A tryptophan on a helix of the target, a bacterial DUF4019 domain-containing protein, marks a site that extends across several strands to a proline-bearing loop. The binder is a nanobody, numbered sequentially along its chain. Every structure here, and every gain, loss or unchanged result, is a computed estimate rather than a measurement.

Target sequence: MNEHDGQVDEARAAAEAWLAWVDRGDAHEAWRRASELFRRMVSEEKWRESLERAQLPVGRAVSRTFRSGTYTTELPGAPDGEYVVLEYATTFERKRNGVETVTMQREADGEWRLSGYYIR

Starting nanobody: QVQLVESGGGSVQAGGSLRLSCAASGVTSSIYVMGWFRQAPGKQREFVAAINLGMFATYYADSVKGRFTITRDNAKNTMYLQMDSLKPEDTAVYYCNAKSLIRSGKFEEYWGQGTQVTVSS

Predicted starting complex, target first:
């Protein structure tokens, strides 16, 4: 049992709740529910543009399998804090071997919120 | 293991443009940050630009802001550095760099072999 399995499990649950907004195409709610850090660094307008650009070539997510969660207090380009980087193997409509990387940040209220999302 | 291969270096006159490419292969799913560093003869290696894949963030050294643009093509696992308005001071070997997150929560760093950029006056 890894030292941080509890934090990883909590962050994973929050990430999957967040991904549901992305899956239904609600970019506004996905942005609004992100961390303060993310909202400060990425405007809602830039978020919508970037998400659309990332999704266009691959289509909608069809299925998603959790692969890993890694707890870290050091994240390049971010303030000190608690982070979990989650990776999913995701089949998209036009890409069978997709990977979603979801970065969750524990905010001062104890809740895990989205601080990064990347499709590769 | 991640392997990084740079290309696109060469010679150009001042004011010209070049586009560098860095192709990543191996265990690329763990790469969190990719970037460019450069080293001129007799100088220390210096940061040029980086892209954080997880946080939608790009970073530039002050000396290249407004002239260089870093981008990534996810389909090709390739990072690009567009270099415009080149100056003789940009002459250097340019190195691709990647940081991968490992299970301990630490980052492991990888370097390419470098590509020469020469800007003549």
């Amino acid at each position: 049992m890894n030292e941080h399995d509890g934090q990883v499990d909590e962050a994973r649950a929050a990430a999957e709740a967040w991904l549901a907004w992305v899956d239904r195409g609600d970019a506004h709610e996905a942005w609004r529910r992100a961390s303060e850090l993310f909202r400060r660094m990425v405007s809602e307008e830039k978020w919508r543009e970037s998400l659309e650009r990332a999704q266009l070539p691959v289509g909608r997510a069809v299925s998603r399998t959790f692969r890993s969660g890694t707890y870290t207090t050091e994240l390049p380009g971010a303030p000190d804090g608690e982070y979990v980087v989650l990776e999913y193997a995701t089949t998209f409509e036009r890409k069978r071997n997709g990977v979603e990387t979801v970065t969750m940040q524990r905010e001062a209220d104890g809740e895990w919120r989205l601080s990064g999302y990347y499709i590769r | 293991q991640v392997q990084l291969v740079e290309s696109g270096g060469g010679s150009v006159q001042a004011g010209g443009s070049l586009r560098l490419s860095c192709a990543a292969s191996g265990v690329t799913s763990s790469i969190y940050v990719m970037g460019w560093f450069r080293q001129a003869p007799g100088k220390q290696r210096e940061f040029v630009a980086a892209i954080n894949l997880g946080m939608f963030a790009t970073y530039y050294a002050d000396s290249v802001k407004g002239r260089f643009t870093i981008t990534r093509d996810n389909a090709k696992n390739t990072m690009y550095l567009q270099m415009d308005s080149l100056k003789p001071e940009d002459t250097a070997v340019y190195y691709c760099n990647a940081k991968s997150l490992i299970r301990s929560g630490k980052f492991e760093e990888y370097w390419g072999q470098g590509t020469q950029v020469t800007v003549s006056s």

Each round makes replacements in the parent sequence, the best design so far, and is compared with it.

## Round 1: position 53

L53E, in CDR2, is predicted to weaken binding. Glutamate lies against the target's Tyr118 as leucine does, but other contacts disappear, including the hydrogen bond from binder Arg72 to that tyrosine. A charge probably suits this aromatic surface less well, and leucine stays.

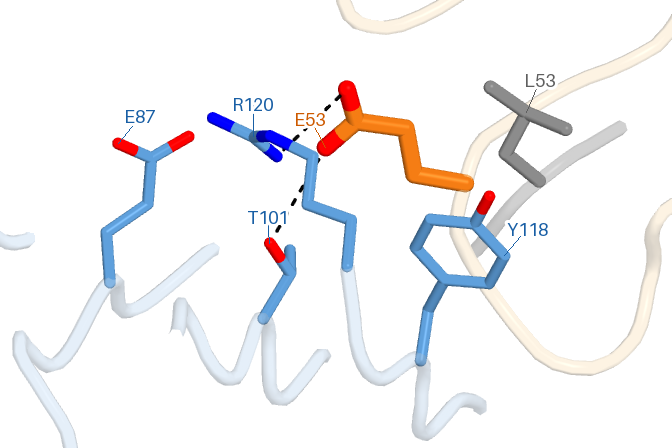
L53E near target Glu87, Thr101, Tyr118 and Arg120, with the old side chain gray, the new one orange and target residues blue. Throughout, dashed lines are the polar contacts of just the one model drawn; the text counts only contacts that most of the models share.

## Round 2: position 28

T28W, in CDR1, leaves predicted affinity about the same. Threonine's backbone hydrogen-bonds to target Arg120, whereas tryptophan finds no lasting partner. That bond appears dispensable, and the parent sequence stands.

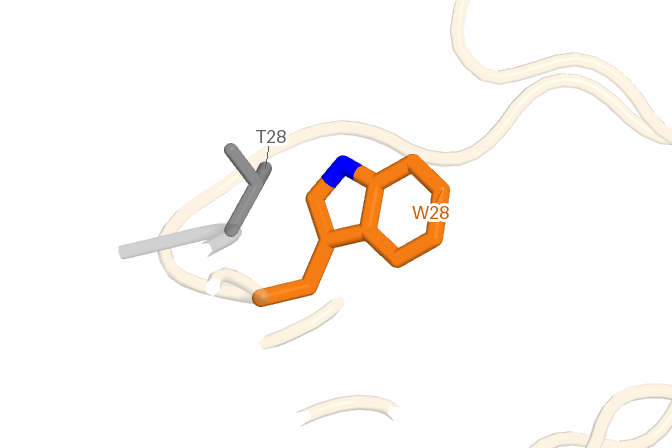
T28W, with no target residue near enough to be drawn.

## Round 3: position 55

With M55T, in CDR2, the nanobody is far less likely to bind, by the model. Methionine reaches target Leu37, Leu75 and Ala78, while the variant cannot be placed reliably. Short, polar threonine presumably fails to span this hydrophobic patch, so methionine remains.

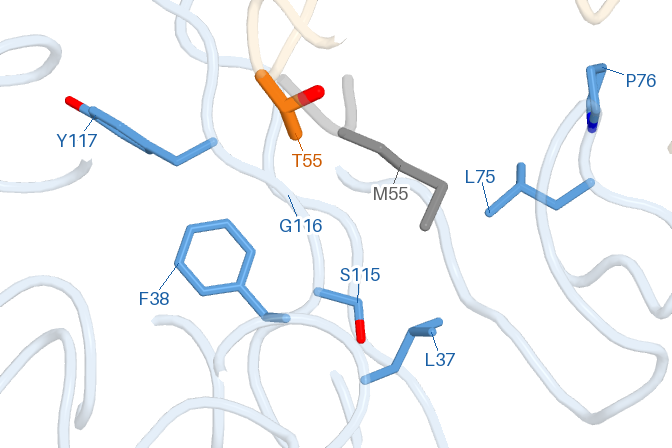
M55T superimposed on the parent's pose, with target Leu37, Phe38, Leu75 and Tyr117 among the residues drawn.

## Round 4: positions 29, 32 and 56

S29Q/Y32T/F56I is expected to hurt. In CDR1, Gln29 only grazes target Arg120, where serine makes a backbone hydrogen bond. Thr32 gives up tyrosine's packing on target Leu75 and Val85 and its hydrogen bond to Thr103. In CDR2, Phe56 touches target Phe38, Trp47, Ser50 and Tyr117, but isoleucine retains only Trp47. Lost aromatic bulk is a plausible cause, though the effects cannot be separated. None is kept.

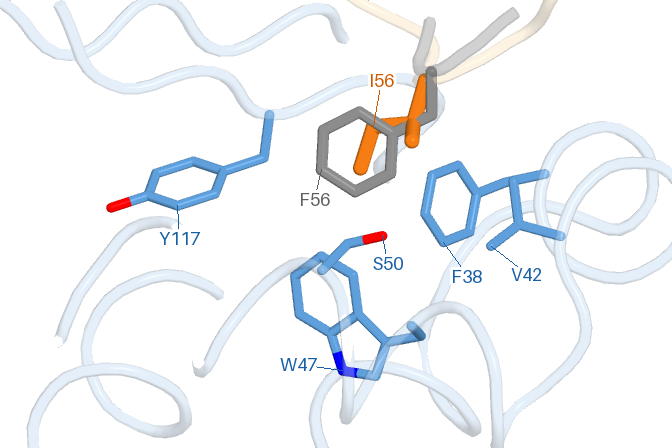
F56I beside target Phe38, Val42, Trp47, Ser50 and Tyr117.

## Round 5: position 54

The modelled interface improves greatly with G54H, in CDR2. Glycine offers only a backbone hydrogen bond to the backbone of target Tyr117. Histidine preserves it and adds a ring against target Thr101, Gly116 and Tyr118. Filling this space apparently outweighs the loss of contacts from binder Ile31 to Arg120 and binder Phe56 to Tyr117. His54 enters the parent sequence.

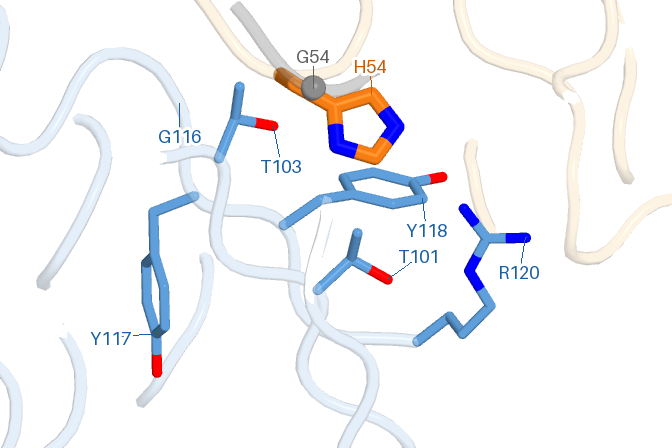
G54H with target Thr101, Thr103, Gly116, Tyr117, Tyr118 and Arg120.

## Round 6: position 107

Predicted affinity is much lower with F107R, in CDR3. Phenylalanine rests on Leu75 and Pro76 of the target's loop, and with arginine the model finds no convincing arrangement. A flexible, charged side chain is probably a poor substitute on this nonpolar surface. Phenylalanine is retained.

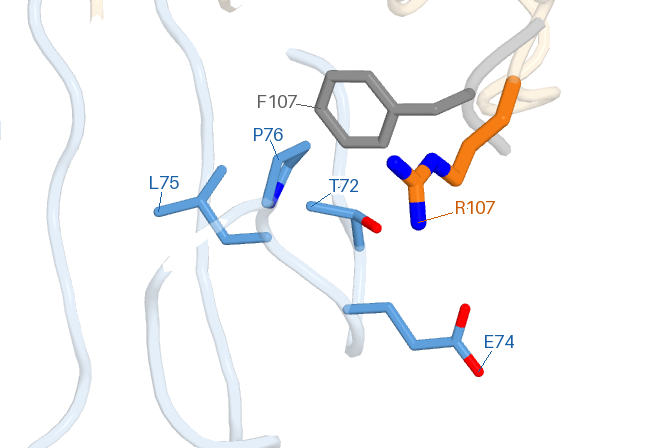
F107R overlaid on the parent's pose, near target Thr72, Glu74, Leu75 and Pro76.

## Round 7: positions 33, 54 and 101

V33K/H54M/L101Y is predicted to weaken binding sharply. In the parent, CDR1's Val33 touches target Pro76, His54 sits against the strands, and CDR3's Leu101 covers target Thr70 and Val85. The variant has no dependable placement. Added charge, a lost ring or crowding could each contribute, and all are discarded.

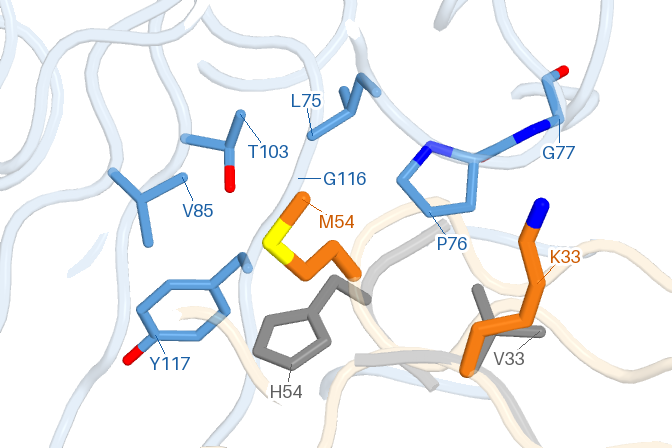
H54M and V33K laid onto the parent's pose, with target Leu75, Pro76, Val85, Thr103 and Tyr117 among those shown.

## Round 8: positions 29, 52 and 54

The modelled interface deteriorates severely with S29D/N52R/H54W. In the parent, Ser29 meets target Arg120, and CDR2's Asn52 hydrogen-bonds to the backbone of target Pro76. The variant's position on the target is uncertain. Arginine and tryptophan may be too large for the spaces that Asn52 and His54 occupy, though neither is tested alone. The parent sequence is unchanged.

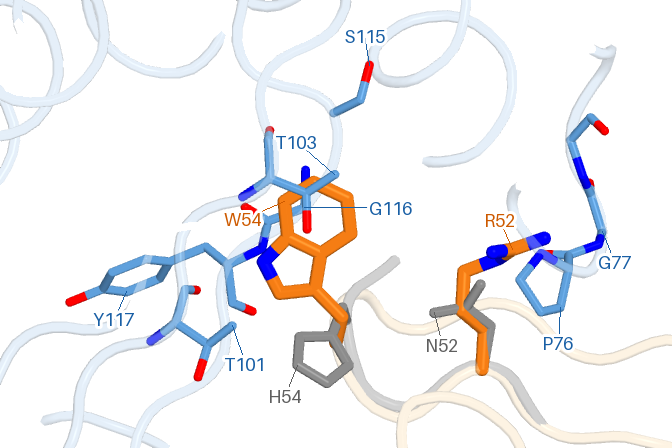
H54W and N52R superimposed on the parent's pose, near target residues including Pro76, Gly77, Thr101 and Tyr117.

## Round 9: position 29

S29D alone is expected neither to help nor to hurt. Aspartate keeps serine's backbone bond and packing with target Arg120 and adds a salt bridge, whose gain may be offset by the cost of shedding water. Serine stays. The result also points toward N52R, H54W or both as the trouble in round 8.

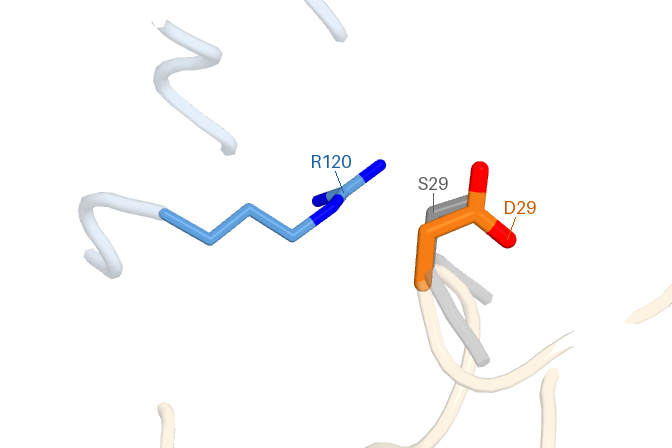
S29D beside target Arg120.

## Round 10: positions 32, 55 and 105

Y32R/M55N/G105P makes binding far less likely, by the model, and no trustworthy complex emerges. The parent's Tyr32 contacts target Leu75, Val85 and Thr103, Met55 now lies on target Leu37 and Met41, and CDR3's Gly105 hydrogen-bonds through its backbone to target Thr72. Polar replacements may spoil the packing, while proline restricts the backbone and lacks an amide hydrogen. The set is dropped with no single cause identified.

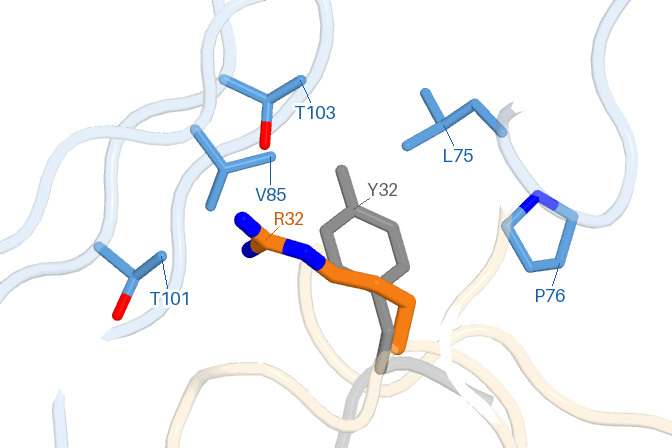
Y32R overlaid on the parent's pose, with target Leu75, Pro76, Val85, Thr101 and Thr103.

## Round 11: positions 32, 103 and 107

Predicted affinity is lower with Y32P/R103S/F107V. Binder Pro32 touches target Pro76 in place of tyrosine's contacts, and Val107 reaches target Glu74 and Pro76 but misses Leu75. CDR3's position 103 skims target Thr70 as either arginine or serine. Binder His54 also loses its backbone bond to Tyr117, suggesting that the changes unsettle the wider interface. None carries forward.

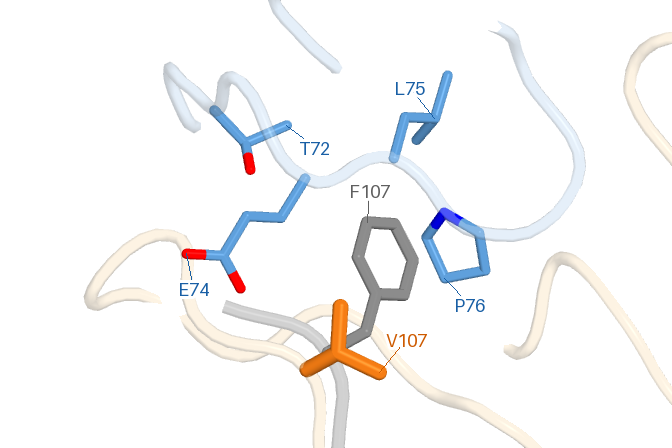
F107V near target Thr72, Glu74, Leu75 and Pro76.

## Round 12: position 57

A57G, in CDR2, is expected to hurt. Alanine only brushes target Met41, glycine makes no consistent contact, and binder Met55 gains one with target Ser115. These small shifts hardly explain the result, though glycine may loosen the loop. Alanine remains.

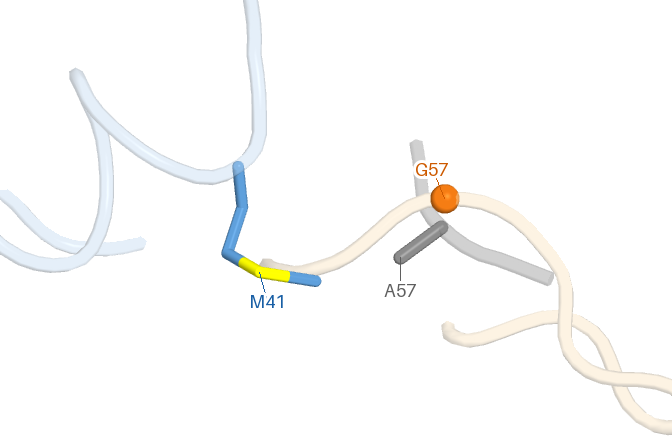
A57G beside target Met41.

## Round 13: position 29

The modelled interface is essentially no better or worse with S29R. Arginine maintains serine's contacts with target Arg120 and adds a salt bridge to target Glu87. Neither charge offers a predicted advantage here, so the parent sequence stands.

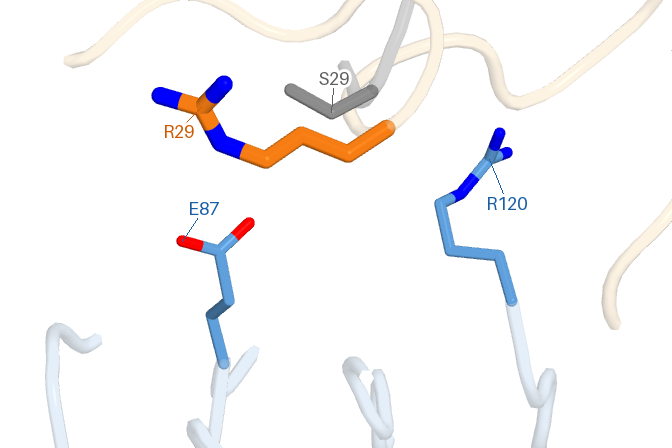
S29R with target Glu87 and Arg120.

## Round 14: position 29

S29G is predicted to strengthen binding. Glycine keeps the backbone hydrogen bond to target Arg120 and gives up serine's packing against it. The contacts do not explain the gain, but glycine may allow a more comfortable CDR1 conformation. Gly29 joins the parent sequence.

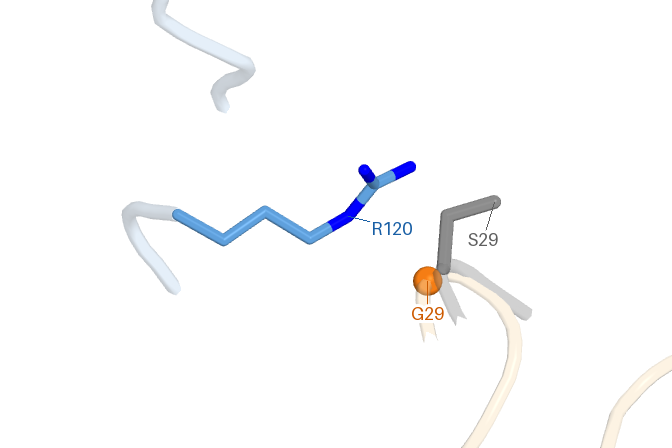
S29G beside target Arg120.

## Round 15: positions 53, 56 and 107

With L53V/F56L/F107W, the nanobody is more likely to bind, by the model. Val53 keeps leucine's contact with target Tyr118. Leu56 holds target Trp47 and Ser50 while trading Phe38 for Val42. Trp107 covers target Leu75 and Pro76 as phenylalanine does, extends to Glu74 and hydrogen-bonds to its backbone. Binder Tyr59 gains a bond to the backbone of target Gly77, while binder Asn52 loses its bond to Pro76. The larger ring may contribute, but credit belongs to the set, which is kept.

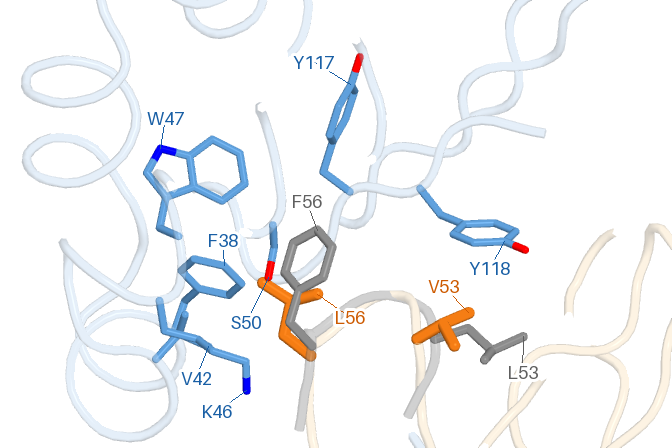
F56L and L53V with target Phe38, Val42, Lys46, Trp47, Ser50, Tyr117 and Tyr118.

## The resulting design

The best design combines S29G/L53V/G54H/F56L/F107W. Its predicted affinity is far higher than that of the starting nanobody, and its interface is modelled with confidence.

Final nanobody: QVQLVESGGGSVQAGGSLRLSCAASGVTGSIYVMGWFRQAPGKQREFVAAINVHMLATYYADSVKGRFTITRDNAKNTMYLQMDSLKPEDTAVYYCNAKSLIRSGKWEEYWGQGTQVTVSS

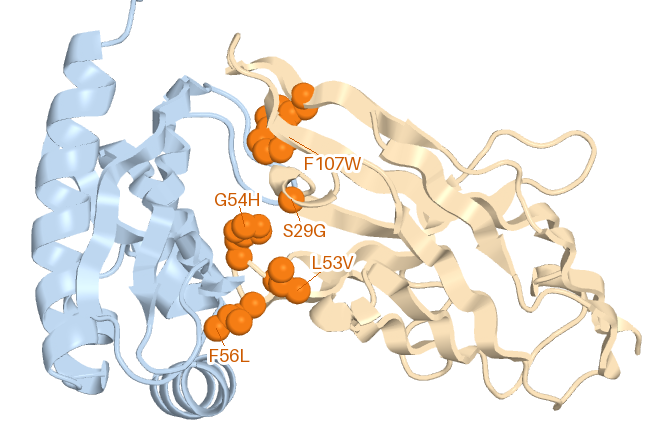
The whole final complex, with the target pale blue, the binder pale orange and side chains that differ from the start as orange spheres.

## What the target wants

Along the target's strands, the predictions favor histidine at binder position 54, bonded through its backbone to Tyr117 with its ring against Thr101 and Tyr118. They prefer a nonpolar residue at 53 and alanine over glycine at 57. Toward the helices, they favor methionine at 55 for target Leu37 and nearby Leu75, and accommodate leucine at 56 against target Trp47.

Around the target's Leu75 and Pro76, the favored design places a large aromatic at binder position 107, tyrosine at 32 and valine at 33, with binder Leu101 and Gly105 meeting the neighboring strands. Support for these last four comes from their contacts and from combined replacements only. At binder position 29, glycine is preferred, and salt bridges bring no predicted gain.

The predictions argue against charge at binder positions 53 and 107 and a short polar residue at 55. More tentatively, they disfavor giving up Tyr32 or introducing bulkier residues at 52 and 54 together.